The target is the protein-export chaperone SecB from Myroides odoratimimus.

Target sequence: MEQKENKARLQFENFVVPEFYAQKIVDDSGFENIFDLEPRAVISRKEKQFHISIAIELVDLDSGIKINMLGIGVFSYDVGNEEELLSYMGLNGPAIVFPYLRSFISTYTANSGLNTVTIPTLNLSMFKQSIIENIIDLDNE

Starting nanobody, numbered sequentially along its chain: QVQLVESGGALVQPGGSLRLSCAASGFTRGALWPRWYRQAPGKEREWVAGMNVLTGRTSYEDSVKGRFTISRDDARNTVYLQMNSLKPEDTAVYYCNVYGYQQYWGQGTQVTVSS

The two are predicted to dock like this:
Amino acid sequence: MEQKENKARLQFENFVVPEFYAQKIVDDSGFENIFDLEPRAVISRKEKQFHISIAIELVDLDSGIKINMLGIGVFSYDVGNEEELLSYMGLNGPAIVFPYLRSFISTYTANSGLNTVTIPTLNLSMFKQSIIENIIDLDNE
Amino acid sequence: QVQLVESGGALVQPGGSLRLSCAASGFTRGALWPRWYRQAPGKEREWVAGMNVLTGRTSYEDSVKGRFTISRDDARNTVYLQMNSLKPEDTAVYYCNVYGYQQYWGQGTQVTVSS
């Protein structure tokens, strides 16, 4: 819809959930509580765009639900400073995407006839180094 | 698994037009990020165009801006590259690339621009 972005140095374009699987746990034998996150950054410097994906595996025995979800935030940027760009991918991007993933899960569980599951607040800066070290750069082979 | 099949490469005269197609089959994990690359003989593969299907944003390498257009037909799961005002320096094998949580490449289609 926007004809032209405000030339902001970092723009969050959209959040999408291309994968979402949920199961009700009927018999919890063989299940344990799980909360695993795997954030990842993928960039095209030619297109001045990156994606932050967060994959989550959640098993919440109290609510009797298992969720696997992939949430993706799409970003554009307009900076040449590499240190700043790495900070966008390792800090700002994940911090922007995570609340959307959290809200999606809360909304799903609230609407599914189950107790609302709210994943805990996390300091996503703990993932910064791992994200930066494992960036997928689509234009460099 | 994902398979990409390019088609539409041909021999054309300078100033001509050509439309490349990239048909995708299968499902990707994640958002599609379709892109076109090309590789001329003896040169490194270079990015030509990209499209973010979530926002509709497109971008192009400087030498093809105004002449090439990337587009997508959602119903056919096909990505196109419309190439107009072709020049001899556009001669290359053109590759479709899609990122969907991992990269997928097509086999390439040859475009030759010659008198």

The structures and binding changes described here come from a computer model's assessment of each variant, not from measurement.

Is it correct to say that a nanobody with asparagine in place of Trp33 and histidine in place of Met51 outperforms the starting design?

Prediction: No, it binds far worse, so the starting design remains the running best. Trp33, in CDR1, lies against the target's Val42, Ile43, Ser44, Glu47, Gln49, His51 and Leu138 and hydrogen-bonds to Glu47, which Met51 in CDR2 only grazes. The variant cannot be placed reliably on SecB. Losing the broad tryptophan ring is a plausible cause, though the two replacements are not tested separately.

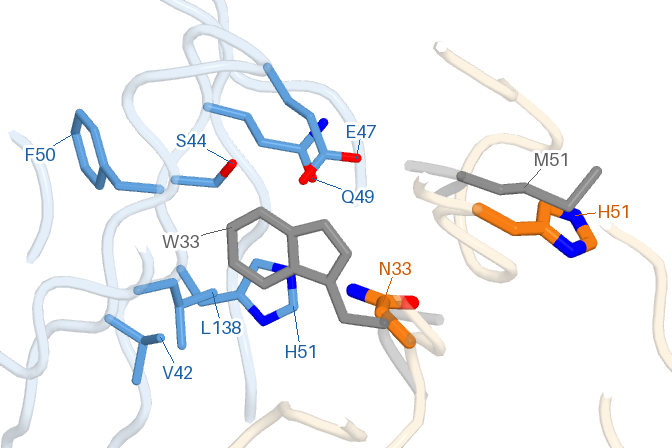
Asparagine in place of Trp33 and histidine in place of Met51, with old side chains gray, new ones orange, and target residues including Val42, Glu47 and His51 blue. These views use one predicted model apiece and draw its polar contacts as dashes; only those that persist from model to model count as bonds in the text.

Is the variant with proline in place of both Gly30 and Ala31 worse at binding than the running best?

Prediction: Yes, worse, and it is set aside. In CDR1, Pro30 rests against the target's Pro18, which glycine only brushed, while position 31 still has no lasting contact. Elsewhere, the binder's Tyr101 loses its backbone hydrogen bond to the target's Arg40. Two adjacent prolines may stiffen the loop into a less suitable shape.

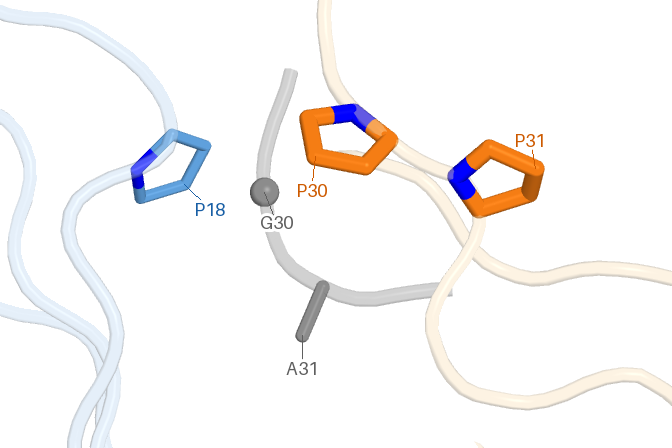
Proline in place of Gly30 and Ala31 near the target's Pro18, with the old binder laid onto the new pose.

Is the variant with tyrosine in place of Trp33 and arginine in place of Tyr99 worth pursuing for binding?

Prediction: No, it binds far worse and is dropped. Trp33 and CDR3's Tyr99 both cover the target's Val42 and Leu138, whereas the variant has no dependable bound arrangement. A smaller ring at one position and a positive charge at the other probably suit this nonpolar patch poorly.

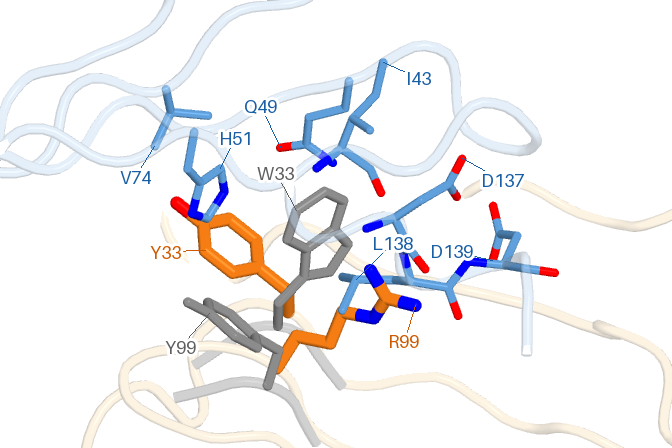
Tyrosine in place of Trp33 and arginine in place of Tyr99, laid onto the earlier pose near the target's Gln49, His51 and Leu138.

Could you tell me whether isoleucine in place of Thr55, with phenylalanine in place of Tyr101, is likely to hurt the interaction?

Prediction: No, it should help, and this variant becomes the running best. Ile55 in CDR2 keeps threonine's contact with the target's Glu13 and adds Val74. In CDR3, Phe101 gives up the packing and backbone hydrogen bond with the target's Arg40, keeps Leu70 and gains Ile72. The binder's Asn52 now hydrogen-bonds to the target's His51, and the binder's Leu54 gains contact with that histidine and a backbone hydrogen bond to the target's Asn14. Both replacements remove a hydroxyl beside nonpolar strand residues, which may explain their joint benefit.

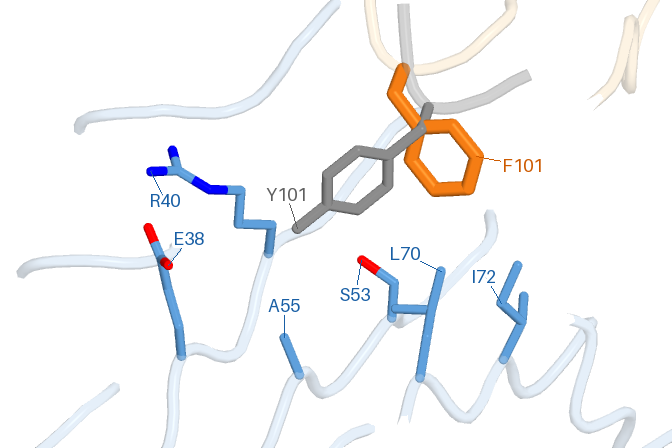
Phenylalanine in place of Tyr101, with the target's Arg40, Leu70 and Ile72.

Is it correct to say that the variant with phenylalanine in place of Leu54 and glycine in place of Ser59 outperforms the running best?

Prediction: No, it underperforms and is not kept. Like leucine, Phe54 meets the target's Val16, His51, Ile72 and Val74 and makes the backbone hydrogen bond to Asn14. Gly59 loses serine's contact with the target's Glu47. That loss, a more flexible CDR2 or a poorer fit of the ring could be responsible.

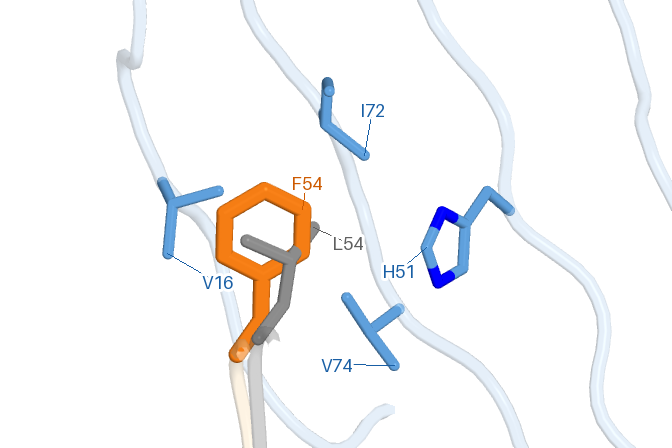
Phenylalanine in place of Leu54, with the target's Val16, His51, Ile72 and Val74.

Is the variant with valine in place of Ile55 and glutamine in place of Tyr99 worse at binding than the running best?

Prediction: Yes, far worse, so the running best stands. Val55 still reaches the target's Val74 but no longer Glu13, and Gln99 keeps the target's Val42 and Leu138 but loses Ile136. The binder's Phe101 also leaves the target's Ile72. A new hydrogen bond from the binder's Arg57 to the target's Gln49 apparently cannot offset the thinner packing.

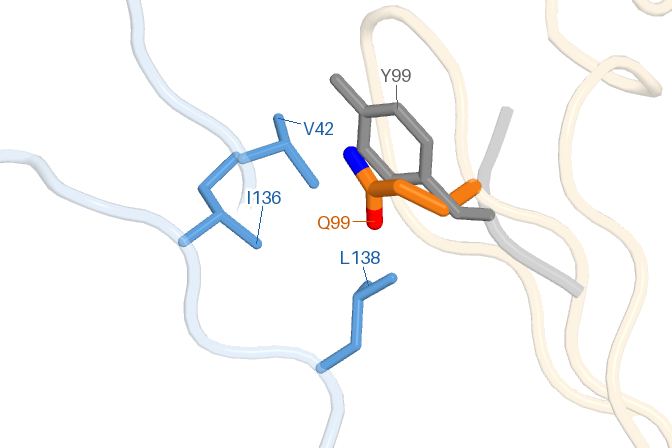
Glutamine in place of Tyr99, with the target's Val42, Ile136 and Leu138.

Is the variant with threonine in place of Ser59 and arginine in place of Tyr99 worth pursuing?

Prediction: No, it binds far worse and is discarded. Ser59 sits against the target's Glu47, and Tyr99 against its Val42, Ile136 and Leu138, but the variant's contacts are too uncertain to describe. Serine to threonine is a modest change, so the charge introduced among nonpolar side chains is the likelier problem.

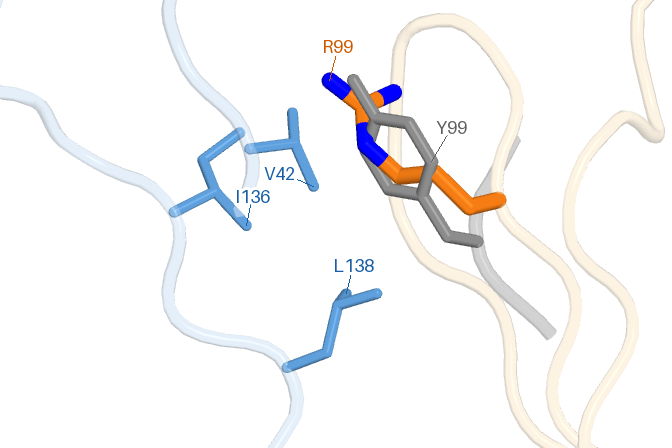
Arginine in place of Tyr99, with the target's Val42, Ile136 and Leu138.

Could you let me know whether isoleucine in place of Arg35, with asparagine in place of Gln103, is likely to hurt the interaction?

Prediction: Yes, it likely hurts a great deal, and neither is kept. Arg35 in CDR1 forms salt bridges with the target's Glu47 and Asp139 and hydrogen-bonds to its Ser44 and the backbone of Leu138. Both Arg35 and Gln103 also lean on that leucine. No convincing complex emerges for the variant, perhaps because isoleucine offers neither charge nor side-chain hydrogen bonds.

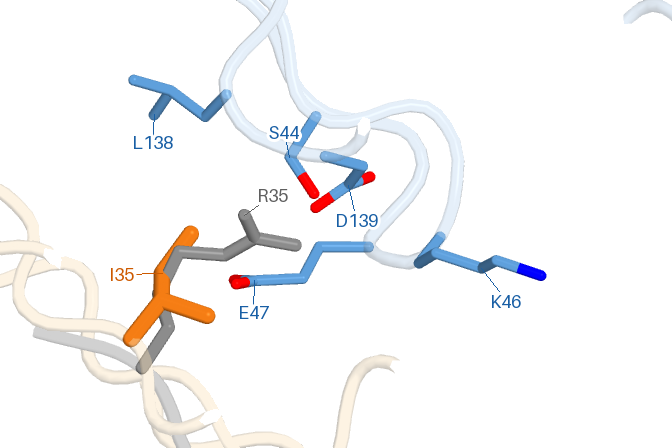
Isoleucine in place of Arg35, with the target's Ser44, Glu47, Leu138 and Asp139.

Is it correct to say that the variant with serine in place of Arg29 and glycine in place of Phe101 outperforms the running best?

Prediction: No, performance is on par, and the running best is unchanged. Arg29's salt bridge and packing with the target's Glu19 dwindle to a faint touch from serine, and Gly101 loses the ring's contacts with the target's Leu70 and Ile72. The contacts do not explain why these losses cost so little.

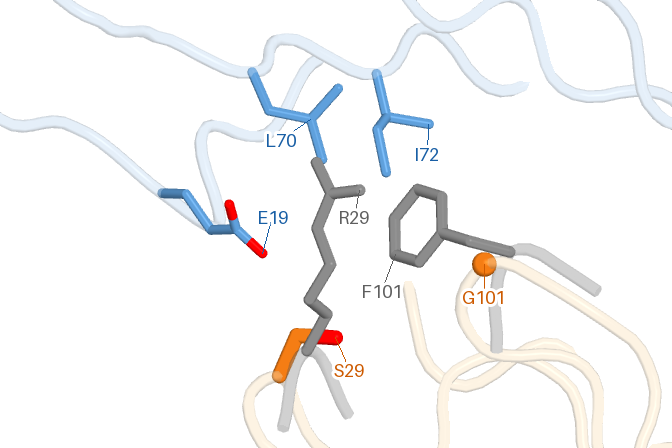
Serine in place of Arg29 and glycine in place of Phe101, with the target's Glu19, Leu70 and Ile72.

Is the variant with alanine in place of Gly50 and serine in place of Tyr99 worse at binding than the running best?

Prediction: Yes, far worse, and it is dropped. Gly50 only skims the target's Glu47, while Tyr99 spans its Val42, Ile136 and Leu138. The variant has no reliable placement. Serine is probably too small and polar to cover that patch, although crowding by alanine's methyl group cannot be excluded.

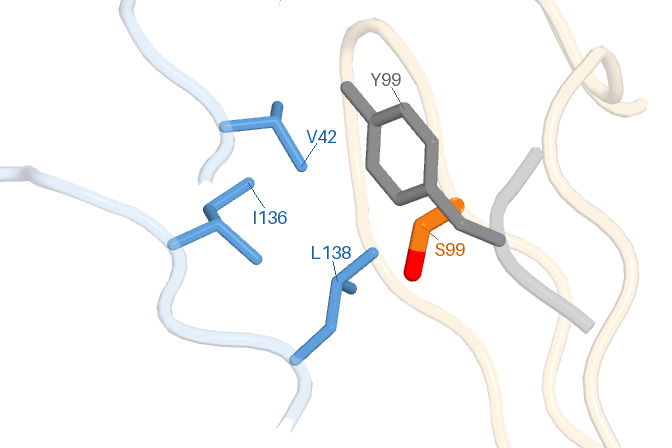
Serine in place of Tyr99, with the target's Val42, Ile136 and Leu138.

Is the variant with tyrosine in place of Leu32 and phenylalanine in place of Met51 worth pursuing?

Prediction: Not for binding, which is about the same, so neither is carried forward. Leu32 hardly reaches the target's Ile72, whereas Tyr32 settles against both Ile72 and Pro18. Phe51, like methionine, just grazes the target's Glu47. The binder's Phe101 loses its own contact with Ile72, so gain and loss may cancel.

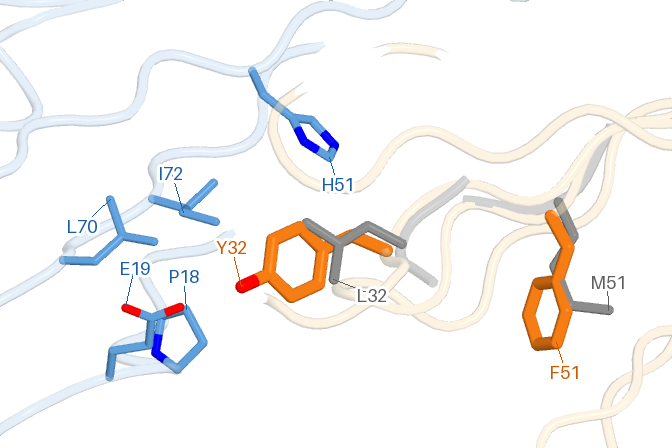
Tyrosine in place of Leu32 and phenylalanine in place of Met51, with target residues including Pro18 and Ile72.

Could you tell me whether tyrosine in place of Arg35, with glutamate in place of Leu54, is likely to hurt the interaction?

Prediction: Yes, severely, and the running best stands. Tyrosine cannot reproduce Arg35's salt bridges, and glutamate puts a charge where Leu54 lies among the target's Val16, His51, Ile72 and Val74. Either could explain why the variant finds no clear position on SecB.

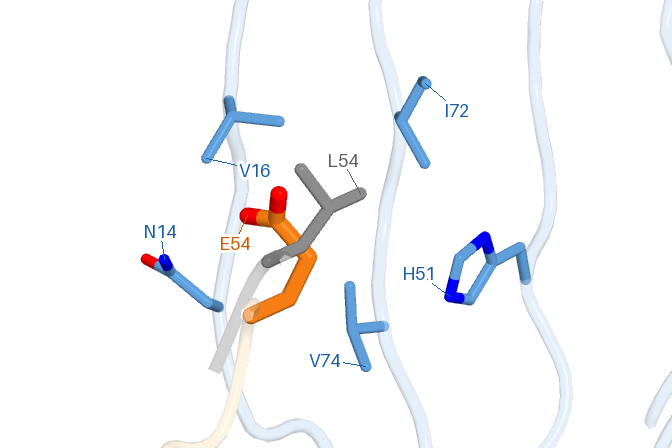
Glutamate in place of Leu54, laid onto the earlier pose near the target's Asn14, Val16, His51, Ile72 and Val74.

Is it correct to say that the variant with tyrosine in place of Leu32 and alanine in place of Arg35 outperforms the running best?

Prediction: No, it falls far short and is set aside. Its contacts cannot be assigned with confidence. Leu32 has little contact to lose, and tyrosine was tolerated there in an earlier step. Suspicion therefore falls on alanine, which removes the bridge between the target's Glu47 and Asp139.

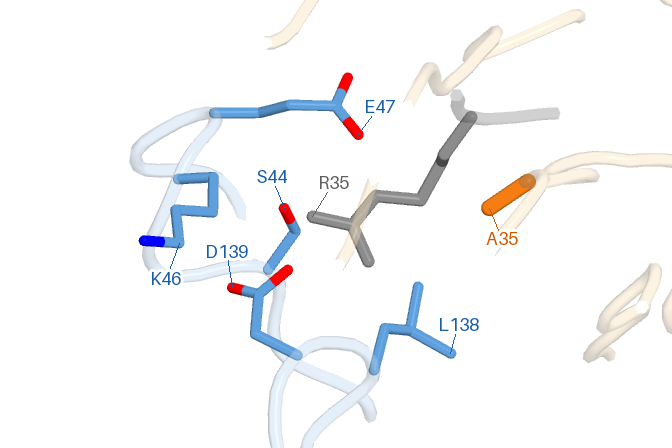
Alanine in place of Arg35, with the target's Ser44, Glu47, Leu138 and Asp139.

Is the variant with asparagine in place of Arg35 and glycine in place of Ser59 worse at binding than the running best?

Prediction: Yes, far worse, and it is not kept. Both original residues contact the target's Glu47, and without them no trustworthy complex is modelled. Asparagine can form hydrogen bonds but is short and neutral, so polarity alone seems unable to stand in for arginine. Gly59 may add to the loss.

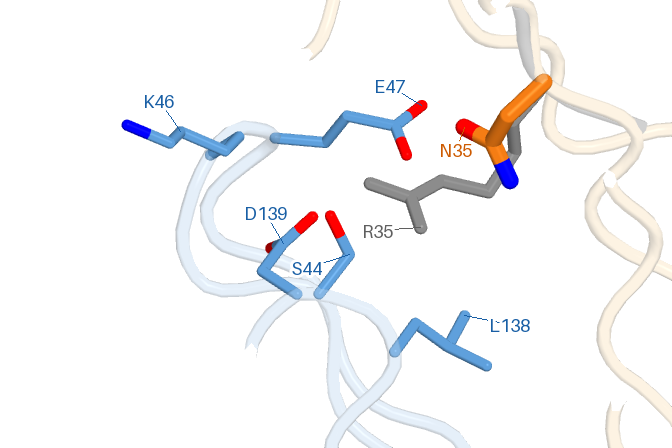
Asparagine in place of Arg35, laid onto the earlier pose near the target's Ser44, Glu47, Leu138 and Asp139.

Is the variant with isoleucine in place of Gly30 and serine in place of Gly100 worth pursuing?

Prediction: Yes, it binds better and becomes the running best. Neither glycine has a lasting target contact, nor does Ser100, but Ile30 rests on the target's Pro18. The binder's Arg29 stops packing against the target's Glu19. The new nonpolar contact may help, yet the double-proline variant also reached Pro18 and fared worse, so loop shape or Ser100 could matter too.

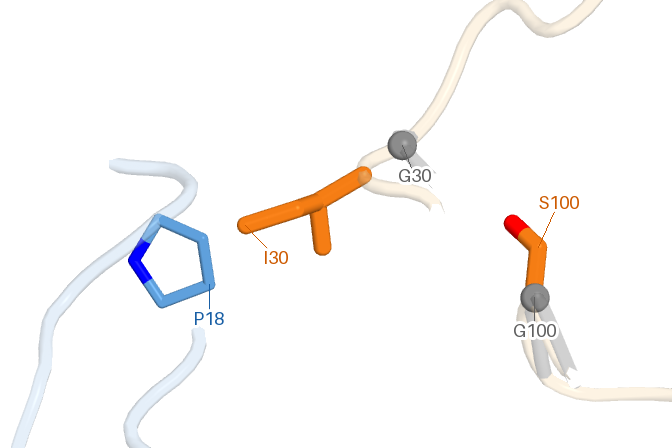
Isoleucine in place of Gly30 and serine in place of Gly100, with the target's Pro18.

Could you let me know whether tyrosine in place of Pro34, with leucine in place of Gln103, is likely to hurt the interaction?

Prediction: No, it should help, and both join the running best. Leu103 in CDR3 keeps glutamine's contact with the target's Leu138 and adds Glu141, which the binder's Trp105 releases. Position 34 has no stable target contact before or after, but its CDR1 neighbours change theirs. Leu32 now lies against the target's His51 and Ile72, and Trp33 trades packing with the target's Glu47 and Gln49 for a hydrogen bond to Gln49. The benefit could come from a more nonpolar partner for Leu138, a readjusted CDR1, or both.

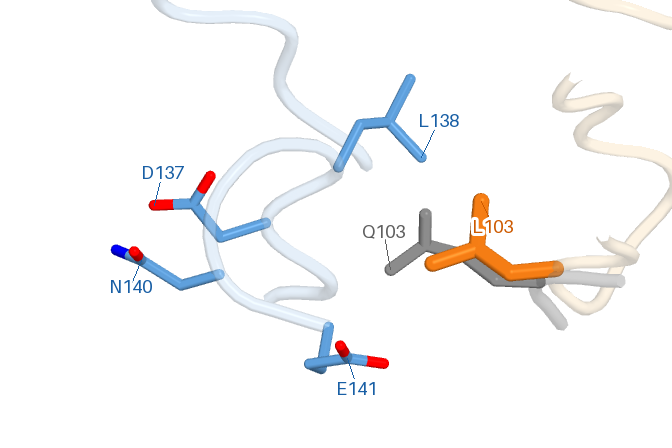
Leucine in place of Gln103, with the target's Asp137, Leu138, Asn140 and Glu141.

Which design is best overall?

Prediction: The nanobody carrying Ile30, Tyr34, Ile55, Ser100, Phe101 and Leu103 is expected to bind far better than the starting design, and its interface is modelled with confidence.

Its sequence: QVQLVESGGALVQPGGSLRLSCAASGFTRIALWYRWYRQAPGKEREWVAGMNVLIGRTSYEDSVKGRFTISRDDARNTVYLQMNSLKPEDTAVYYCNVYSFQLYWGQGTQVTVSS

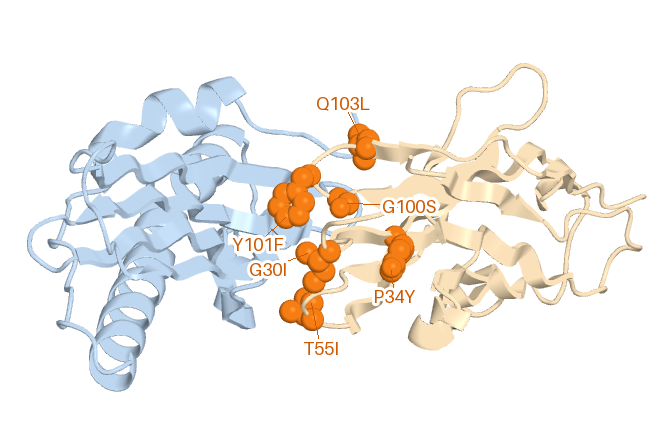
The whole final complex, with the target pale blue, the binder pale orange and side chains that differ from the start as orange spheres.

What does this target want from a binder?

The predictions favor a core of three binder residues. Trp33 supplies a broad ring over the target's Val42, His51 and Leu138. Arg35 provides a long, positive side chain between the target's Glu47 and Asp139. Tyr99 lays an aromatic ring on the target's Val42, Ile136 and Leu138. Every variant altering one of these is predicted to bind far worse, although each also carries a second replacement.

Around this core, the predictions favor nonpolar binder side chains: Leu54 and Ile55 by the target's Val74, Ile30 on its Pro18, and Leu103 on its Leu138. The improvements come from paired replacements, so individual credit is uncertain. The binder's Arg29 and Phe101 seem less essential, since losing both leaves computed binding about the same.

The predictions argue against shrinking the binder's Trp33, removing the charge of Arg35, or exchanging Tyr99 for a nonaromatic polar or charged residue. More tentatively, they also discourage consecutive prolines at binder positions 30 and 31, glutamate or phenylalanine at 54, and glycine at 59.